A binder for this site on MJ1213, an uncharacterized protein from Methanocaldococcus jannaschii, faced several kinds of chemistry at once: a loop rich in lysine and arginine, a short strand with backbone groups available for hydrogen bonding, and helices that mixed leucine and isoleucine with histidine and glutamate.

Target sequence: MKDRKILNEILSNTINELNLNDKKANIKIKIKPLKRKIASISLTNKTIYINKNILPYLSDEEIRFILAHELLHLKYGKYHINEFEEELLFLFPNKEAILINLINKLHQKK

The starting design was an antibody Fv: VH: EVQLVQSGAEVKKPGESLKISCKGSGYTFTNYATGWVRQMPGKGLEWMGIIYPRNSNTRYSPSFQGQVTISADKSITTAYLQWSSLKASDTAMYYCARIDFFLDYITYHWGQGTLVTVSS VL: DIVMTQTPLSSPVTLGQPASISCRSSQSLLDGAEKNQLYWLQQRPGQPPRLLIYEASNRFSGVPDRFSGSGAGTDFTLKISRVEAEDVGVYYCMQLLEFPDTFGGGTKVEIK

Backbone model:
């Protein structure tokens, strides 16, 4: 399993990279069985949920992508508007390839 | 703009083979899954299966495993649904869809449908 | 597979009056992030389906506010507060909790 210290370090670095430090460091990570989803954010609870079943198979870059994706909802709201997609693509020019590889990991039988 | 354009309507006899197509454009085809959904006349929607064109990995609903073949040709950004021997009960509308797995929700981008009629 | 049961099969409605559609799943659709993985689709005559509601209660972008979703666990409802002529079609619930994706049998909304 990924070390919680590593997850929190990636989270802190990603918050800084996205210029979200003024949104407070109250964002938490919870590891939960999400089945179909890779991750989710609750803006009310200020919590990013990561799928327990795929976390051991994720690289640090894949974790950074997941956290950046969820954190952009603090900036742009719950929808994937043009500005959301443009910033994500700027940070991750290969985002679509990353996303399909994550989905393949999620949908393969274990 | 994301578009999925399906091949035209088919009128076939029982026992004939058929391969229908779904051409995707306006996106990088190998970065998305493509699924197939059946709608029998006057009936609801049924998920048939999905293909990941990057590695050709396929997954079928149990009801359709062994009944159809899903494939893709990534050089022409096209997915296929194929029968080796059609039955009258295969008469239906068939939709392809690009499946967008957003990390926070899932959605489909649908093709226009292909009507397949199988009758004597 | 998760079985999805919709009622009613047909909902003839006077223009401007409300419509209500029920969907029941054979098991809870609540995921580990406390979200119900229940989606509502609209299929207008001669058209492919389109997304109305995701995760039980969230309207998709561009969906009119006369559409609302509610419910949790195994029991879900789609409401149209004031049916308009353009709302004619078949409505499906769909679960996206686990493979394979499964749909309700559909509810036809029509103007009487």
């Amino acid at each position: 399993m990924k070390d919680r210290k590593i997850l929190n370090e990636i989270l802190s670095n990603t918050i800084n990279e996205l210029n979200l430090n003024d949104k407070k460091a109250n964002i938490k990570i919870k590891i939960k069985p999400l089945k179909r989803k890779i991750a989710s954010i609750s803006l009310t609870n200020k919590t990013i949920y990561i799928n327990k079943n795929i976390l051991p198979y994720l690289s640090d870059e894949e974790i950074r992508f997941i956290l950046a994706h969820e954190l952009l909802h603090l900036k742009y709201g719950k929808y994937h508007i043009n500005e959301f997609e443009e910033e994500l693509l700027f940070l991750f020019p290969n985002k679509e390839a990353i996303l399909i590889n994550l989905i393949n990991k999620l949908h393969q039988k274990k | 703009e994301v578009q999925l354009v399906q091949s035209g309507a088919e009128v076939k006899k029982p026992g004939e083979s058929l391969k229908i197509s779904c051409k995707g454009s306006g996106y990088t085809f190998t970065n998305y899954a493509t699924g197939w959904v059946r709608q029998m006349p006057g009936k609801g929607l049924e998920w048939m299966g999905i293909i990941y064109p990057r590695n050709s990995n396929t997954r079928y609903s149990p009801s359709f495993q062994g009944q159809v073949t899903i494939s893709a040709d990534k050089s022409i950004t096209t997915a296929y649904l194929q029968w080796s021997s059609l039955k009258a009960s295969d008469t239906a509308m068939y939709y392809c869809a690009r499946i967008d797995f957003f990390l926070d929700y899932i959605t489909y981008h649908w093709g226009q449908g292909t009507l397949v009629t199988v009758s004597s | 597979d998760i079985v999805m049961t919709q009622t009613p099969l047909s909902s003839p409605v006077t223009l401007g009056q409300p419509a209500s559609i029920s969907c029941r799943s054979s098991q809870s659709l609540l995921d580990g992030a406390e979200k119900n993985q229940l989606y509502w689709l609209q299929q207008r005559p001669g058209q492919p389906p389109r997304l109305l509601i995701y995760e039980a209660s969230n309207r998709f972008s561009g969906v009119p506010d006369r559409f609302s979703g509610s419910g949790a666990g195994t029991d879900f409802t789609l409401k149209i507060s004031r049916v308009e002529a353009e709302d004619v079609g078949v409505y499906y619930c769909m679960q996206l909790l686990e493979f394979p994706d499964t749909f309700g049998g559909g509810t036809k909304v029509e103007i009487k």

Residues are numbered sequentially along each chain, not by an antibody numbering scheme. Nothing was measured in the lab; every structure and every effect was a computational prediction. Each candidate was made from the baseline, the best design up to that point, and compared with it.

## Candidate 1: light-chain K35W

Light-chain K35, in CDR-L1, hydrogen-bonded to target S40 and the backbone of I41, but lay near the like charge of target K37. With tryptophan there, predicted affinity was about the same. The indole rested against target K37 and S40 and kept a hydrogen bond to S40. Relief of repulsion may have been offset by lost contacts, including those to target Y49 and Y79.

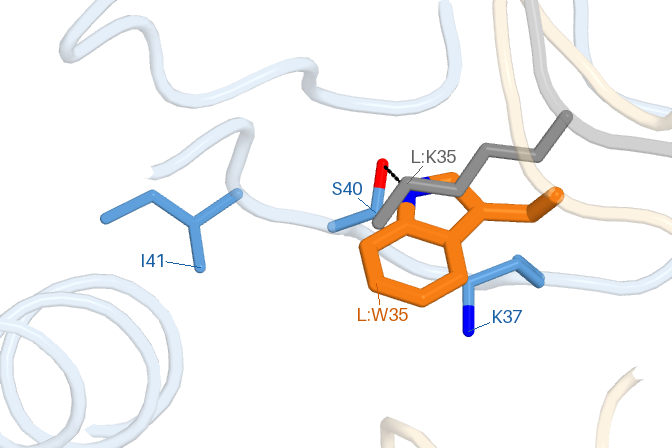
Light-chain K35W beside target K37, S40 and I41, with the old side chain gray, the new one orange and target residues blue. Here and below, any dashes link polar atoms that lie close in one sampled model; the text follows the consensus of the predictions, so the two can differ.

## Candidate 2: light-chain D31W

Tryptophan replaced light-chain D31, a CDR-L1 residue that only grazed target K37. Predicted affinity fell sharply, and the edit was dropped. The complex could not be modelled with confidence, so no contacts explained the loss. Trading a small acid for a bulky ring beside a basic loop may have been costly in both charge and space.

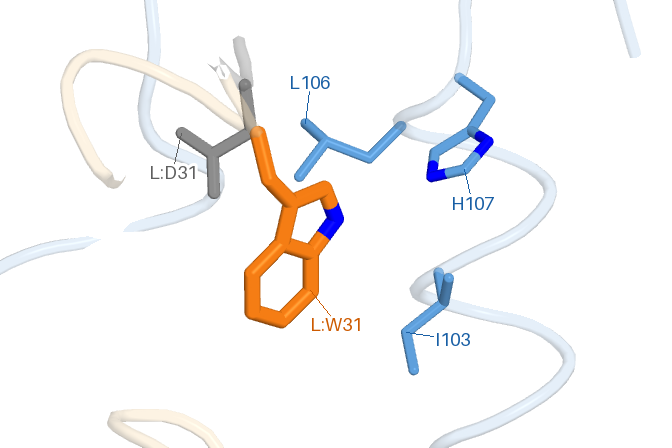
Light-chain D31W, with the old binder laid onto the new pose and target I103, L106 and H107 drawn.

## Candidate 3: heavy-chain I106E

In CDR-H3, heavy-chain I106 had set a hydrocarbon side chain against target R36. The glutamate variant was predicted to bind more tightly and became the baseline. The pose shifted, leaving the new residue only brushing target Y79 and H80, while heavy-chain R54 gained a salt bridge to target E96 and packing against L99 and I100. The benefit may have come from this rearrangement or from a better overall charge match, since the glutamate itself formed no salt bridge in this model.

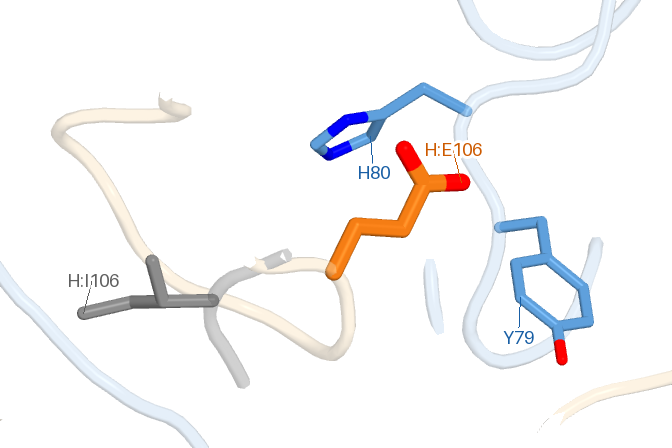
Heavy-chain I106E near target Y79 and H80, with the old binder laid onto the new pose.

## Candidate 4: light-chain L97E

Light-chain L97, in CDR-L3, made only marginal contact with target K35 and R36. Predicted affinity rose with glutamate in its place, and the edit was carried forward alongside heavy-chain I106E. The new side chain lay against target K35. An acid probably suited this run of basic residues better than leucine had.

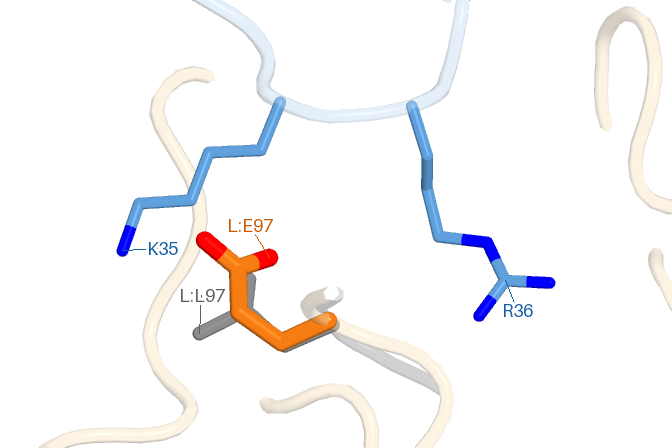
Light-chain L97E beside target K35 and R36.

## Candidate 5: heavy-chain D104F

Heavy-chain D104, in CDR-H3, hydrogen-bonded to target S40 but sat close to another acid, target E70. Phenylalanine left predicted affinity essentially unchanged. In a shifted pose, the ring nestled against target I38, A39, I66 and H69, and CDR-H1 gained hydrogen bonds to target E85. Its heavy-chain neighbors F102 and Y105 lost packing, so one set of contacts seemed to have been traded for another.

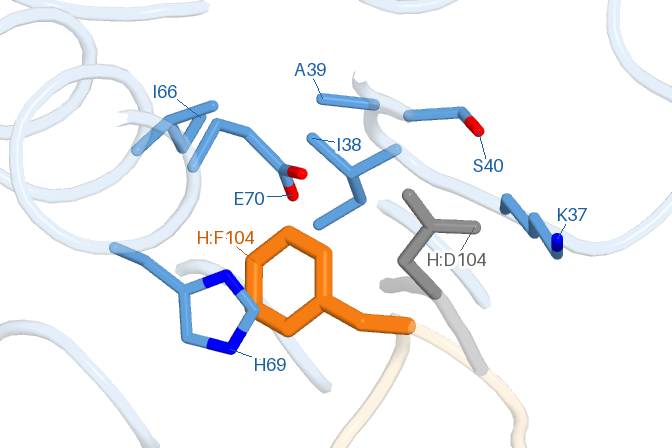
Heavy-chain D104F among target I38, A39, S40, I66, H69 and E70.

## Candidate 6: heavy-chain F102S

Serine replaced heavy-chain F102, whose ring in CDR-H3 leaned on target I38. This candidate was predicted to bind more weakly and was set aside. The serine contacted target K37 and made a backbone hydrogen bond to it, which probably did not repay the loss of nonpolar contact with the isoleucine.

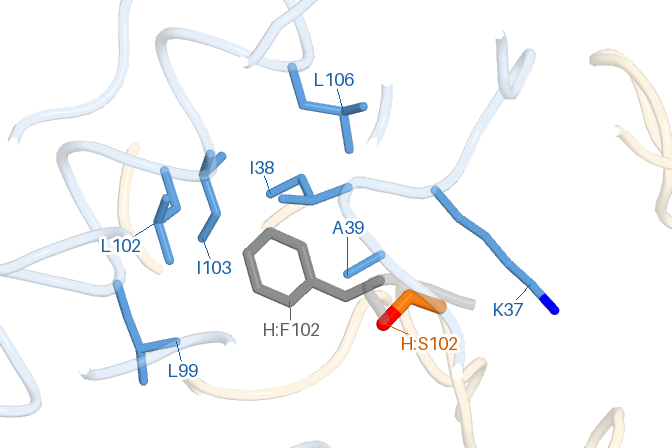
Heavy-chain F102S with target K37, I38, L99, L102, I103 and L106.

## Candidate 7: heavy-chain D100S

Heavy-chain D100, early in CDR-H3, scarcely reached target H80. Changing it to serine made no clear difference to predicted affinity. The serine skimmed target R36, and heavy-chain F102 gained a backbone hydrogen bond with target I38. With so little direct contact, neither side chain appeared to contribute much.

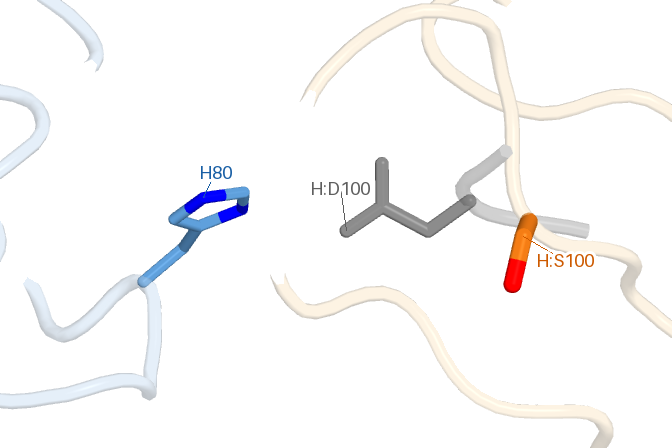
Heavy-chain D100S near target H80.

## Candidate 8: heavy-chain D104N

Asparagine kept the shape of heavy-chain D104, which bonded to target S40, while removing its charge near target E70. Predicted affinity held steady. The amide made only glancing contact with target H80, and heavy-chain Y105 came away from target H73. Any gain from easing repulsion may have been cancelled by losing the bond to target S40.

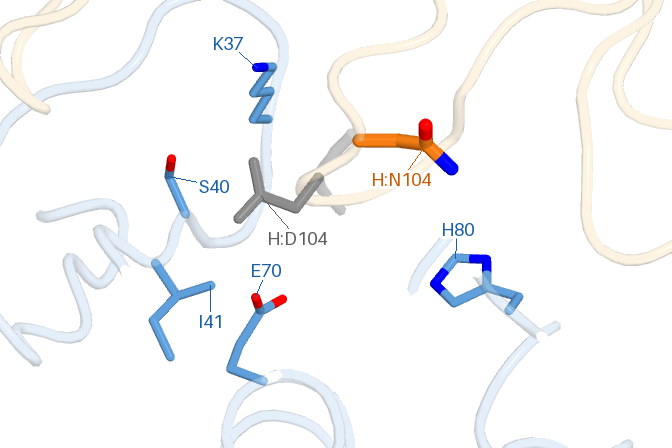
Heavy-chain D104N with target K37, S40, I41, E70 and H80.

## Candidate 9: light-chain Q37R

Light-chain Q37, in CDR-L1, lay just within reach of target K37. The arginine variant was predicted to bind about as tightly as the baseline. Its positive charge ended up near target R36 and K37, an unfavorable pairing that new heavy-chain contacts with target I38, H107 and K109 may have balanced.

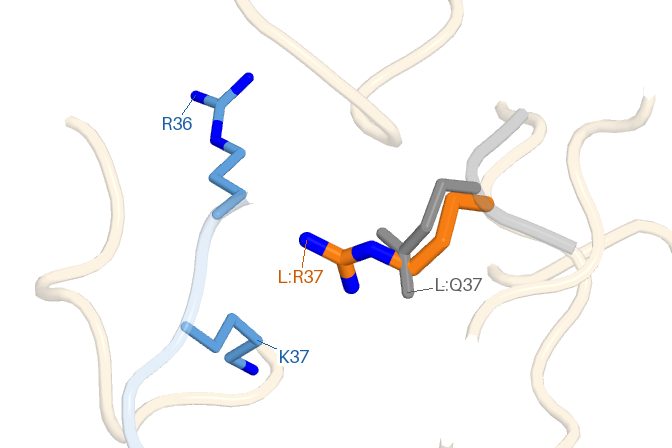
Light-chain Q37R beside target R36 and K37.

## Candidate 10: heavy-chain R54G

Heavy-chain R54, in CDR-H2, formed a salt bridge with target E96 and lay along L99 and I100. When glycine replaced it, predicted affinity rose slightly, and the edit joined the baseline. Glycine hardly touched target I100, but hydrogen bonds appeared from heavy-chain T30, D100 and F102 to target E96, H80 and I38, respectively. Removing the long side chain may have let the surrounding loops settle better.

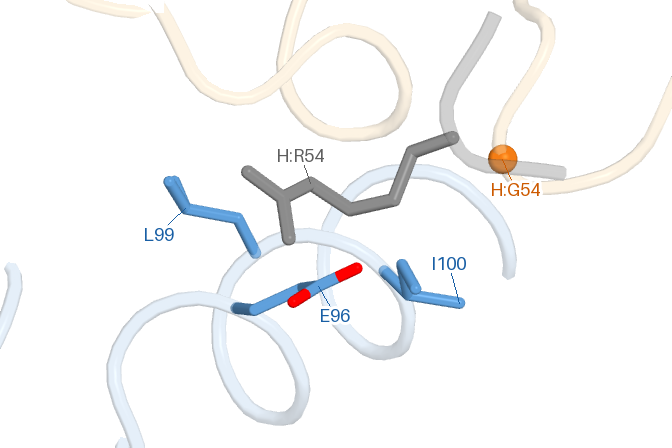
Heavy-chain R54G facing target E96, L99 and I100.

## Candidate 11: heavy-chain D104M

In the new baseline, heavy-chain D104 had a salt bridge to target K37 and hydrogen bonds to S40, I41 and E70, although the charge of E70 remained close. Methionine was expected neither to enhance nor to reduce affinity. It kept only packing against target K37, while neighboring CDR-H3 residues picked up target H69 and H73. The loop seemed able to compensate for very different side chains here.

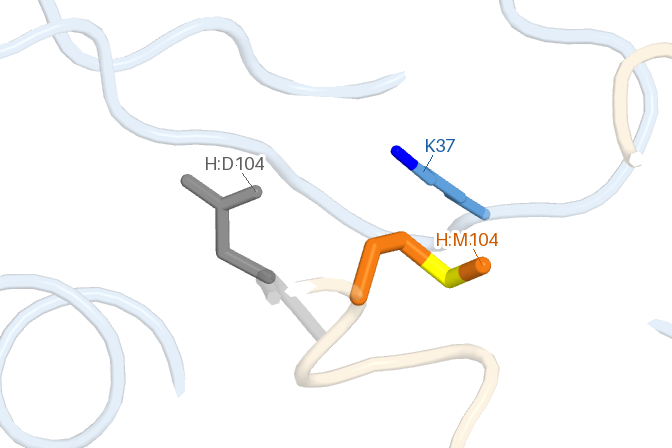
Heavy-chain D104M beside target K37, with the old binder laid onto the new pose.

## Candidate 12: heavy-chain G54W

Tryptophan went in at heavy-chain G54, which had minimal contact with target I100. Predicted affinity fell slightly, so glycine stayed. The indole covered target I100, I103 and N104 and hydrogen-bonded to N104, but the bonds from heavy-chain T30 and D100 disappeared, as did the packing of heavy-chain F102 against target I38. As with arginine, a large residue here seemed to gain local contacts at the expense of others.

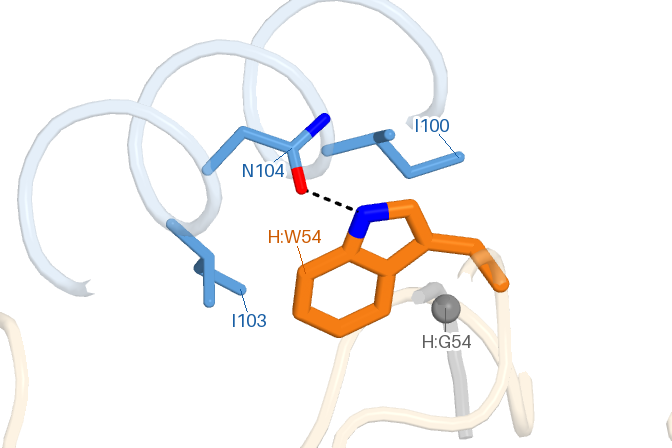
Heavy-chain G54W facing target I100, I103 and N104.

## Candidate 13: light-chain R59I

Light-chain R59, in CDR-L2, only brushed target Y79. Swapping it for isoleucine left predicted affinity where it was. The isoleucine found no consistent partner on the target, suggesting that this position was peripheral in the current pose.

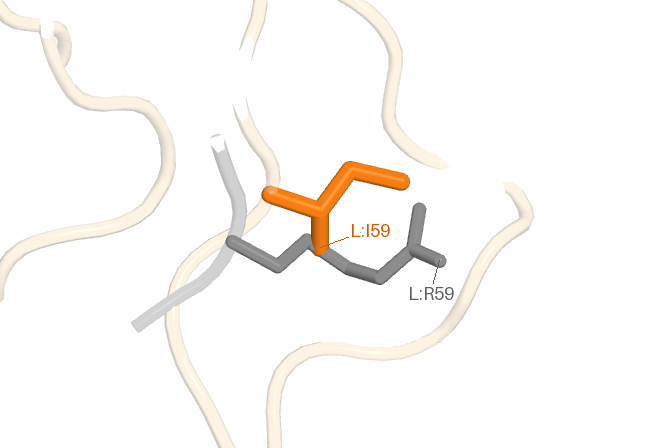
Light-chain R59I, with no target residue close enough to be drawn.

## Candidate 14: light-chain L96V

Light-chain L96, in CDR-L3, rested against target R36 and bonded to it through its own backbone. With the shorter valine, predicted affinity barely moved. The packing was lost but the hydrogen bond survived, so the backbone may have mattered more here than side-chain length.

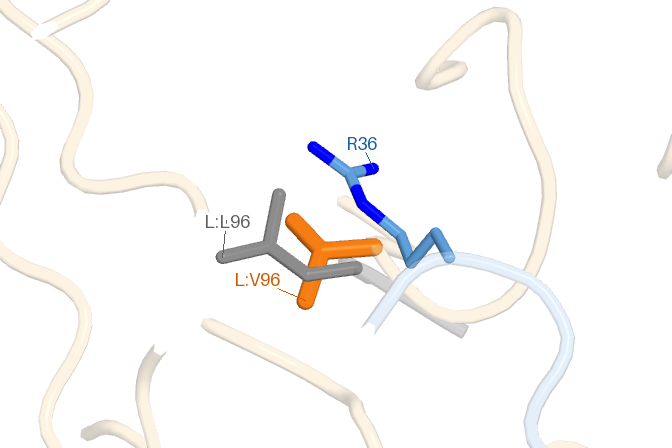
Light-chain L96V beside target R36.

## Candidate 15: light-chain E97L

This edit restored leucine at light-chain E97, which by now both packed against target K35 and formed a salt bridge with it. The reversal was expected to reduce affinity, and glutamate was retained. Leucine still touched the lysine but could not pair with its charge, and heavy-chain D104 lost its salt bridge to target K37. Together with the forward edit, this pointed to negative charge as the useful feature.

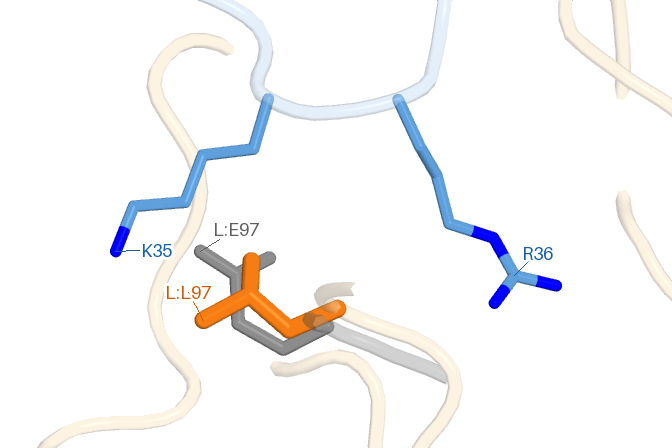
Light-chain E97L beside target K35 and R36.

## Candidate 16: heavy-chain F102T

Heavy-chain F102 now contacted target I38, L99, L102, I103 and L106, and shared a backbone hydrogen bond with I38. The threonine variant was predicted to bind about equally well. It preserved that bond and the packing against target I38 and I103. Threonine's extra methyl group may have supplied nonpolar contact that serine could not, although the two were tried on different baselines.

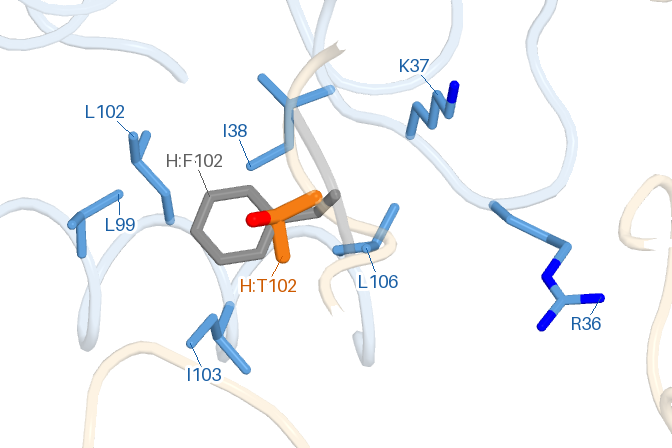
Heavy-chain F102T with target I38, L99, L102, I103 and L106.

## Candidate 17: light-chain S61F

Light-chain S61, in CDR-L2, lay against target Y79 and made a backbone hydrogen bond to it. Phenylalanine brought no appreciable change in predicted affinity. Both interactions persisted, and the ring reached no new target residue, which probably explained why the added bulk earned nothing.

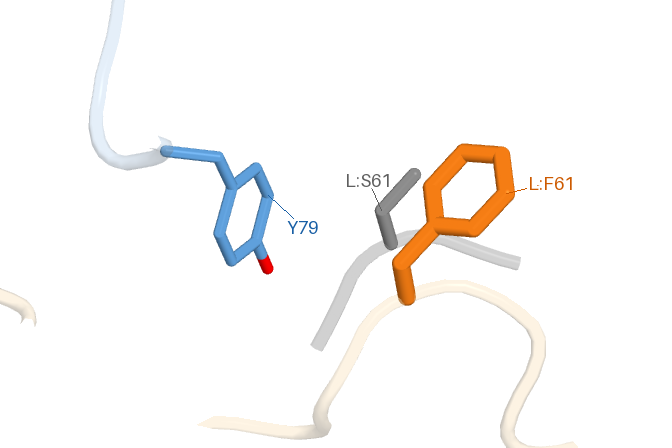
Light-chain S61F beside target Y79.

## Candidate 18: light-chain K35S

Serine shortened light-chain K35, which still hydrogen-bonded to target S40 and the backbone of I41. Predicted affinity stayed level. Serine made no lasting target contact, and CDR-H3 repacked, with heavy-chain F101 taking over from F102 against target I38. As the tryptophan variant had also suggested, the lysine appeared dispensable.

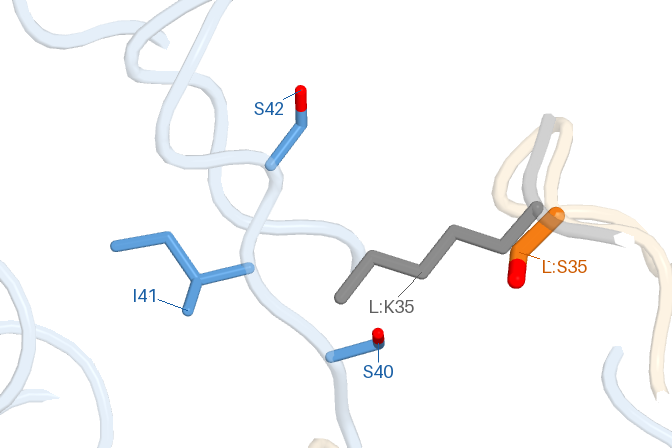
Light-chain K35S near target S40, I41 and S42.

## Candidate 19: heavy-chain Y52S

Heavy-chain Y52, in CDR-H2, set its ring against target I103 and H107. The serine variant roughly matched the baseline in predicted affinity and was not adopted. It only grazed those residues, and the pose shifted: CDR-H2 lost hydrogen bonds to target N104 and H107, while CDR-H1 gained others to target E85 and H80. That exchange may have masked the loss of the ring.

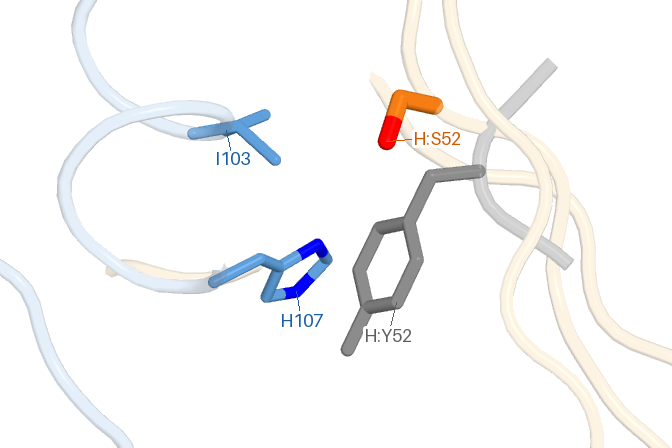
Heavy-chain Y52S facing target I103 and H107.

## The best design

The best design carried heavy-chain R54G + heavy-chain I106E + light-chain L97E: VH: EVQLVQSGAEVKKPGESLKISCKGSGYTFTNYATGWVRQMPGKGLEWMGIIYPGNSNTRYSPSFQGQVTISADKSITTAYLQWSSLKASDTAMYYCARIDFFLDYETYHWGQGTLVTVSS VL: DIVMTQTPLSSPVTLGQPASISCRSSQSLLDGAEKNQLYWLQQRPGQPPRLLIYEASNRFSGVPDRFSGSGAGTDFTLKISRVEAEDVGVYYCMQLEEFPDTFGGGTKVEIK

It was predicted to bind far more tightly than the starting design, although its interface was modelled with only moderate confidence.

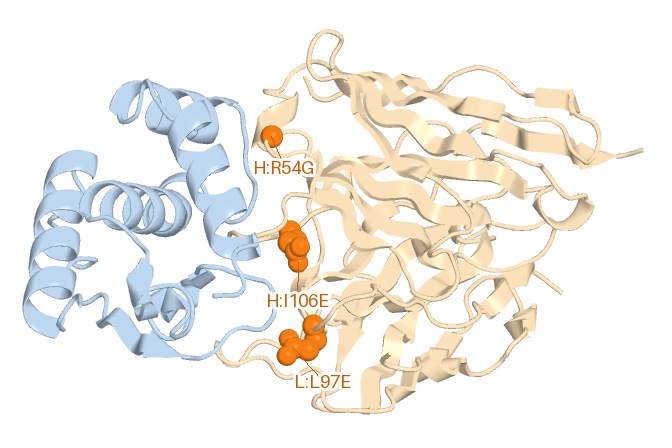
The whole final complex, with the target pale blue, the binder pale orange and the side chains that differ from the start as orange spheres.

## What the predictions favored

The predictions favored acidic side chains facing the target's basic loop, K35 to K37. Glutamate at light-chain 97, paired with target K35, had the clearest support because it was tested in both directions. Glutamate also helped at heavy-chain 106, and in the final model it joined light-chain D101 in forming salt bridges to target R36.

CDR-H3 carried much of the nonpolar interface, with heavy-chain F102 between target I38 and the helix spanning L99 to L106, and the unedited heavy-chain L103 against target I66 and H69. Heavy-chain 102 seemed to need some nonpolar surface, though threonine sufficed. At heavy-chain 54, glycine was slightly preferred to arginine or tryptophan. Heavy-chain 104 and light-chain 35 tolerated every replacement tried, despite their polar contacts.

The predictions argued against tryptophan at light-chain 31, serine at heavy-chain 102, bulk at heavy-chain 54, and giving up the negative charge at light-chain 97.